The target is an acyl-CoA hydrolase from Dokdonella: MRSEAAGTEARVVEIVFPHHCNHLGTLFGGQALAWMDKAAFLAASRFCGRTVVTARSDRIDFRRAVRLGEIVELVATVVGVGRSSMTVRVGLSSEATPGAPSALATSGEFVMVAVDQDGRAVAVDRAIGA

The starting binder is a nanobody, numbered sequentially along its chain: EVQLVESGGGLVQAGGSLRLSCAASGFTISTALITWYRQAPGKEREWVAAIFLDDLIYYADSVKGRFTISRDNSKNTVYLQMNSLKPEDTAVYYCNVIIYRRGFSKEEYWGQGTQVTVSS

Every structure and change in binding here is a computer's prediction, not an observation.

Q: Weaker or stronger: the binder with F52Y/E107F?

A: Stronger, by prediction, so this variant becomes the parent for further edits. In CDR2, Tyr52 keeps the old ring's contacts with target Ile15 and Phe17, while CDR3 position 107 has no steady partner before or after. Elsewhere, binder Leu33 meets target Phe17 and Leu68, and binder Tyr37 hydrogen-bonds to target Arg67, though binder Tyr100 loses its bond to the target's Gly69 backbone. Neither edit can claim the gain alone.

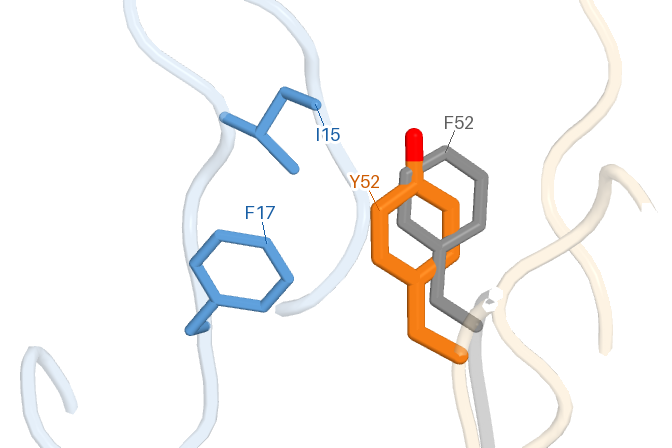
F52Y beside target Ile15 and Phe17, with the old side chain gray, the new one orange and target residues blue. Dashes in these pictures mark polar contacts in a single prediction; some don't hold up in repeat predictions, and the text doesn't count them.

Q: True or false: the L33S variant binds less tightly than the parent.

A: True, it is predicted to bind far less tightly. Leu33, in CDR1, rests against target Phe17 and Leu68, and with serine the binder cannot be placed reliably. A small polar group probably covers these greasy side chains poorly.

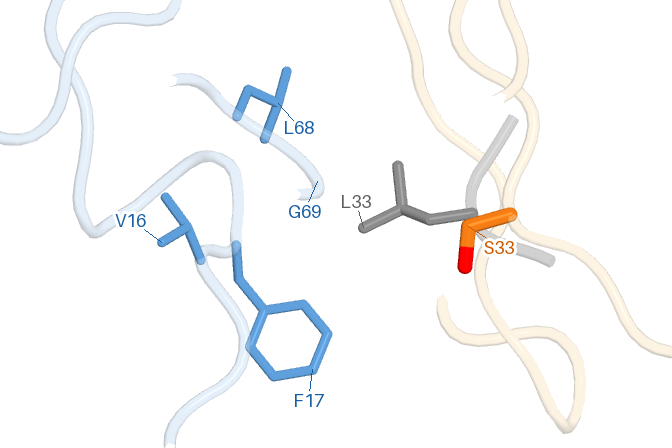
L33S near target Val16, Phe17, Leu68 and Gly69.

Q: Rank Y58F/I98V against the parent: which binds more strongly?

A: The parent is expected to. Phe58, in CDR2, keeps target Phe17 and Pro18 and adds His19, while Val98, in CDR3, still meets target Gly69. Binder Glu108 loses its salt bridge to target Arg67, which may contribute, but the edited residues' own contacts do not explain the decline.

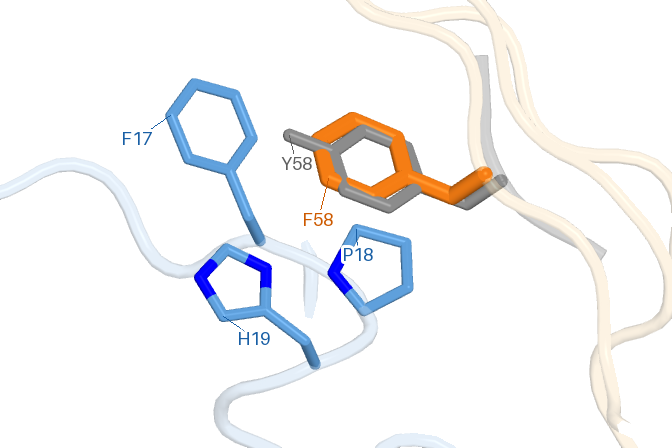
Y58F beside target Phe17, Pro18 and His19.

Q: Compared with the parent, does Y58F/I98R have improved binding?

A: No, computed binding is on a par, and the parent stays. Binder Phe58 again adds target His19, and Arg98 reaches beyond target Gly69 to Glu70. Only position 98 differs from the previous variant, so arginine seems to serve better than valine, perhaps because it brings a positive charge toward an acid.

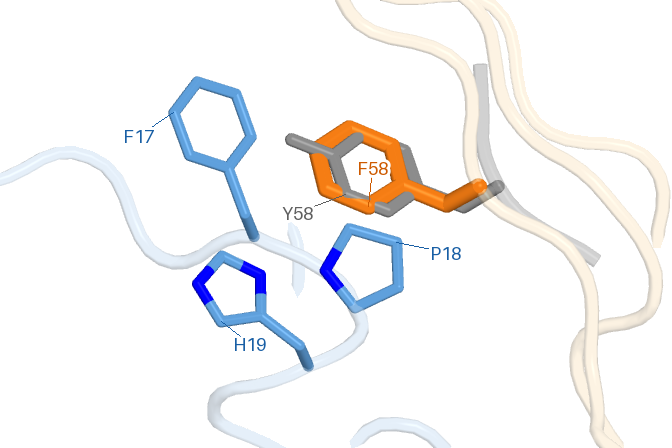
Y58F with target Phe17, Pro18 and His19.

Q: Weaker or stronger: the binder with Y52K/E108I?

A: Far weaker, the prediction says, with no dependable bound arrangement. Lysine replaces the ring lying against target Ile15 and Phe17, and isoleucine cannot make the salt bridge from CDR3's Glu108 to target Arg67. Either loss could matter.

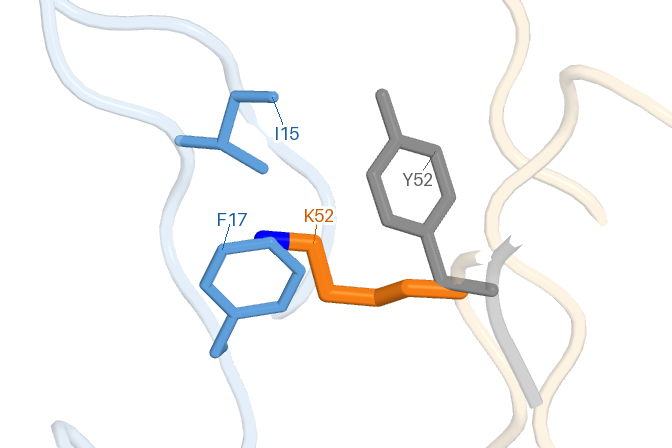
Y52K near target Ile15 and Phe17, with the variant laid onto the parent's pose.

Q: True or false: Y52W/Y100L binds less tightly than the parent.

A: True, modelled binding falls sharply, and the binder's placement becomes uncertain. In the parent's CDR3, Tyr100 touches target Glu70, Ile71 and Glu95 and hydrogen-bonds to the Ile71 backbone. Leucine has neither its ring nor its hydroxyl, and tryptophan may also crowd target Ile15 and Phe17.

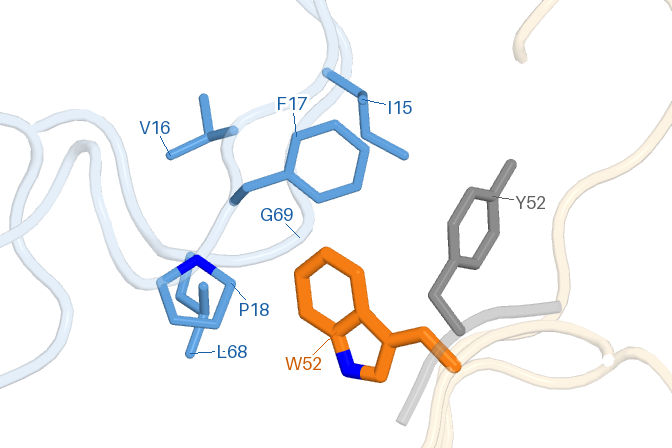
Y52W among target Ile15, Phe17, Pro18 and Leu68.

Q: Rank L33P/Y58I against the parent: which binds more strongly?

A: The parent, by a wide predicted margin. The variant finds no convincing fit. Proline may distort CDR1 where leucine met target Phe17 and Leu68, while isoleucine lacks the flat face that binder Tyr58 offered target Phe17 and Pro18.

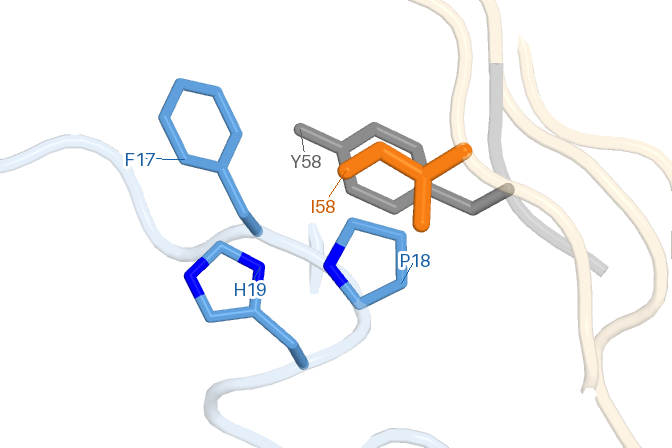
Y58I beside target Phe17, Pro18 and His19.

Q: Does L33F/F104M improve on the parent's binding?

A: No, predicted binding declines steeply. Binder Phe33 meets target Ile15 and Gly69 instead of Phe17 and Leu68, and binder Tyr52 trades target Ile15 for Pro18, suggesting that the added bulk disturbs the fit. In CDR3, Phe104 leaned on target Glu95, whereas methionine only grazes that residue and target Ile71.

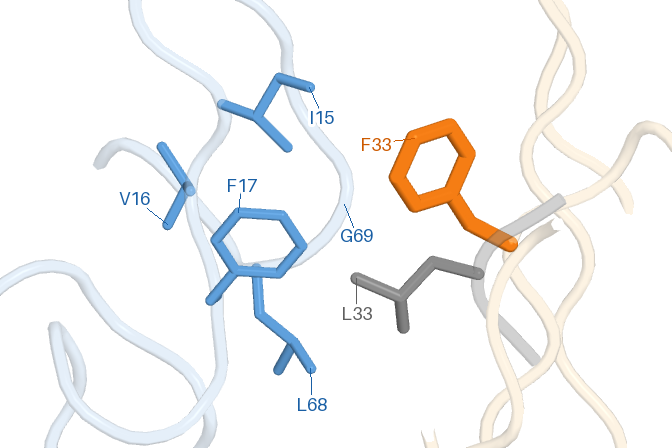
L33F among target Ile15, Phe17, Leu68 and Gly69.

Q: Weaker or stronger: the binder with Y100F/G103Y?

A: Much weaker, as computed. Binder Phe100 lies against target Ile15 and Ile71 but gives up Glu70, Glu95 and the backbone hydrogen bond, so the missing hydroxyl is a likely cause. Nearby in CDR3, Gly103 brushed target Ala96, and tyrosine finds no lasting partner.

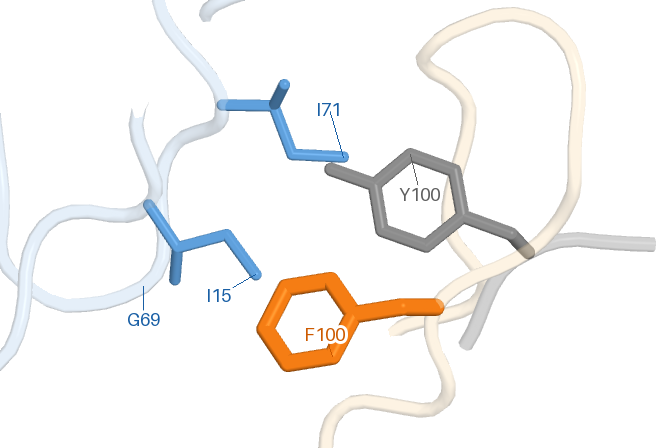
Y100F near target Ile15, Gly69 and Ile71, with the parent laid onto the new pose.

Q: True or false: Y100F/G103E binds less tightly than the parent.

A: True, it is expected to bind less tightly. The binder shifts, its Phe100 again lacks the hydrogen bond, and its Glu103 holds nothing steadily. Glutamate costs less than tyrosine at 103, for reasons the contacts do not reveal.

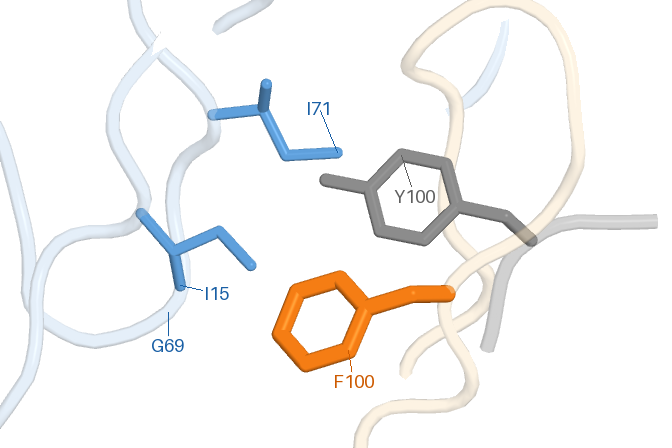
Y100F with target Ile15, Gly69 and Ile71, the parent overlaid on the new pose.

Q: Rank Y58R/F104L against the parent: which binds more strongly?

A: The parent, according to the prediction. Binder Arg58 keeps target Pro18 and hydrogen-bonds to His19 but lets go of Phe17. Binder Leu104 turns from target Glu95 to Val13 and Ile71. Perhaps the new bond cannot repay the lost contact between aromatic rings.

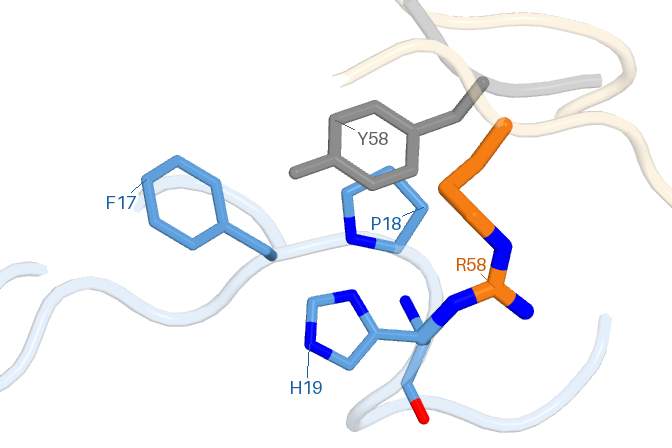
Y58R beside target Phe17, Pro18 and His19.

Q: Compared with the parent, is binding improved by Y52I/Y58F?

A: No, it is predicted to decline greatly. Binder Ile52 keeps target Phe17 but exchanges Ile15 for Pro18, while binder Phe58 retains tyrosine's partners. Binder Leu33 disengages, and framework Trp47 loses its hydrogen bond to the target's Asn22 backbone. A ring at 52 may help seat these neighbors.

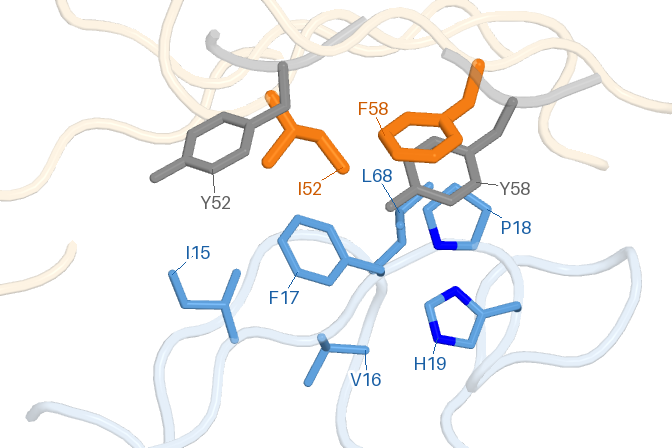
Y52I/Y58F with target Ile15, Phe17, Pro18 and His19.

Q: Weaker or stronger: the binder with L33Q/G103K?

A: Far weaker in the model, which yields no trustworthy complex. Glutamine, like serine, offers a polar group to hydrophobic target Phe17 and Leu68. That is a plausible cause, though replacing CDR3's flexible glycine may hurt too.

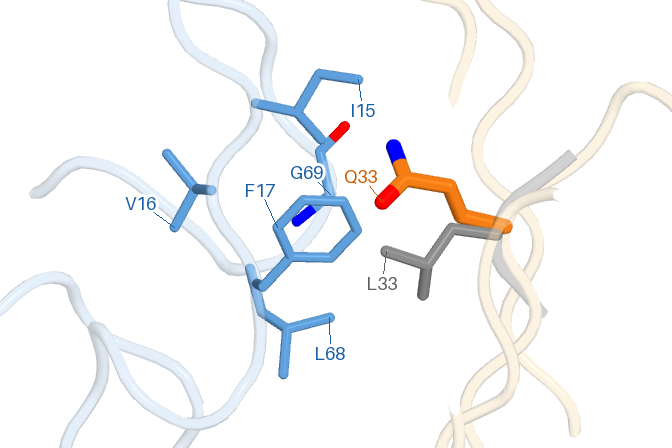
L33Q near target Ile15, Phe17 and Leu68, with the variant laid onto the parent's pose.

Q: True or false: G103R/F104R binds less tightly than the parent.

A: False; predicted binding is roughly equal, and the parent is kept. Binder Arg104 touches target Glu95 as phenylalanine did, and binder Arg103 has no stable contact. Neither the glycine nor the ring appears indispensable.

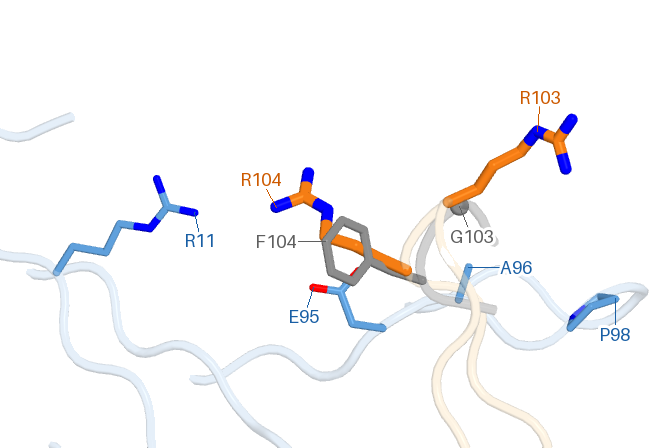
G103R/F104R near target Arg11, Glu95, Ala96 and Pro98.

Q: Rank Y100L/G103M against the parent: which binds more strongly?

A: The parent is computed to be far stronger. Where the variant sits is unresolved. Since binder position 103 has just accepted arginine, suspicion falls mainly on losing Tyr100, with its hold on target Ile71 and the flanking surface.

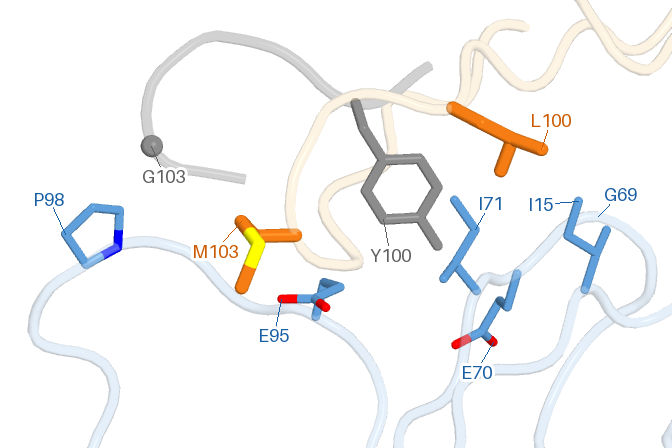
Y100L/G103M near target Glu70, Ile71 and Glu95, with the variant laid onto the parent's pose.

Q: Does F104L/K106R improve on the parent's binding?

A: Yes, modelled binding improves, and this becomes the parent. Binder Leu104 leaves target Glu95 for hydrophobic Val13 and Ile71. Also in CDR3, Arg106 loses lysine's salt bridge to target Glu70 but still touches it, reaches target Pro98 and hydrogen-bonds to the target backbone at Glu95 and Ala96. Binder Tyr100 regains its bond to target Gly69, while binder Leu33 loses contact. F104L also appeared in a losing variant, so arginine's several hydrogen-bond donors may matter, but neither edit is tested alone.

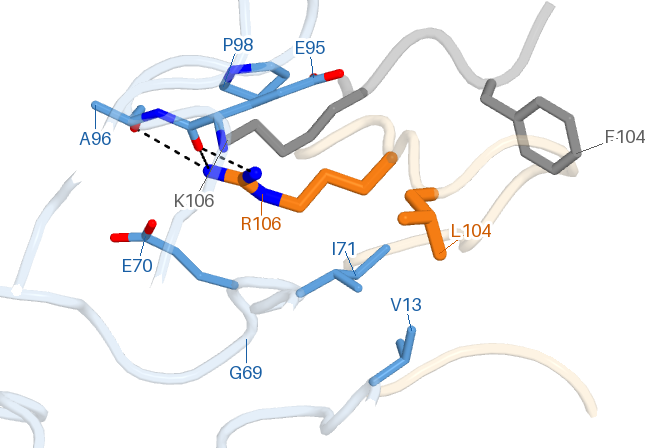
F104L/K106R with target Val13, Glu70, Ile71, Glu95, Ala96 and Pro98, the parent laid onto the new pose.

Q: Weaker or stronger: the binder with R106Y?

A: Neither, by prediction, so arginine stays. Binder Tyr106 keeps target Pro98 and the Glu95 backbone bond but drops Glu70 and Ala96. A restored salt bridge between binder Glu108 and target Arg67 may compensate.

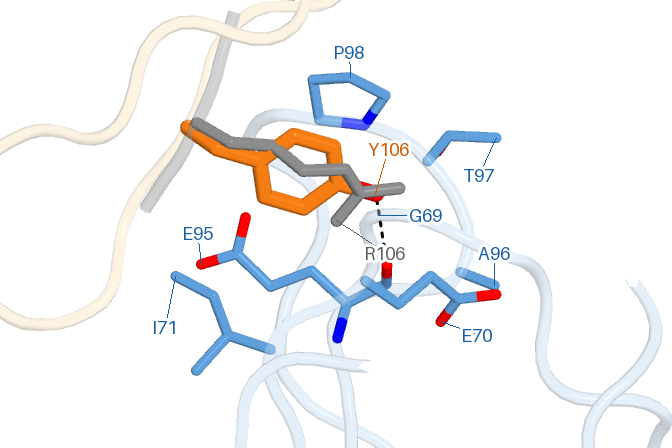
R106Y among target Glu70, Glu95, Ala96 and Pro98.

Q: True or false: Y58W binds less tightly than the parent.

A: False; it is predicted to bind more tightly, and the edit is kept. Binder Trp58 retains tyrosine's contacts with target Phe17, Pro18 and His19 and adds a hydrogen bond to His19. Its indole seems to combine what phenylalanine and arginine offered separately: an aromatic face and a well-placed donor.

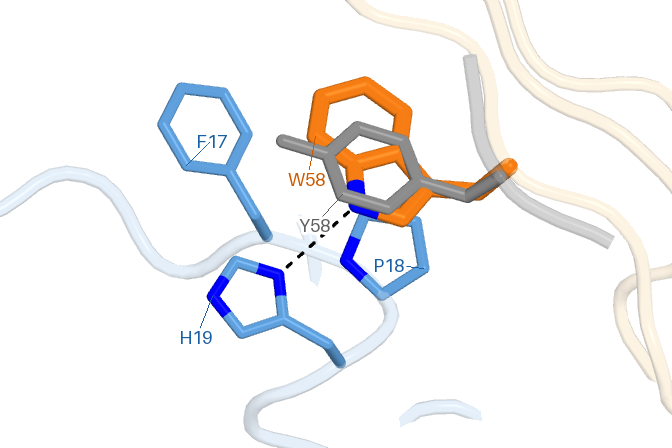
Y58W beside target Phe17, Pro18 and His19.

The best design, predicted to bind far better than the start, carries F52Y/Y58W/F104L/K106R/E107F: EVQLVESGGGLVQAGGSLRLSCAASGFTISTALITWYRQAPGKEREWVAAIYLDDLIWYADSVKGRFTISRDNSKNTVYLQMNSLKPEDTAVYYCNVIIYRRGLSRFEYWGQGTQVTVSS

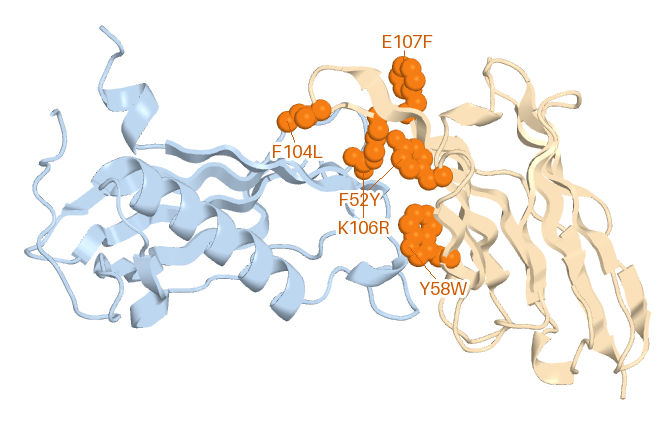
The final complex, with the target pale blue, the binder pale orange and the changed side chains as orange spheres.

The predictions favor aromatic side chains around target Phe17, Pro18 and His19: tyrosine at binder position 52 and tryptophan at 58. Alongside, the unedited framework residues Glu44, Glu46 and Trp47 hold the target's loop from Asn22 to Leu24.

In CDR3, they favor Tyr100, which covers target Ile15 and Ile71 while bonding to the backbone, and a long hydrogen-bonding side chain at 106, arginine or tyrosine, reaching the backbone at target Glu95. Leucine at 104 suits target Val13 and Ile71, and isoleucine at 98 suits target Gly69, though both positions tolerate arginine in paired edits. Binder Phe107 has no demonstrated role.

The predictions argue against replacing binder Tyr100, removing the ring at 52 or 58, or possibly enlarging it at 52, although that evidence comes from paired edits. They also favor leaving binder Leu33 alone: it has no steady contact in the final complex, yet every variant replacing it fares far worse.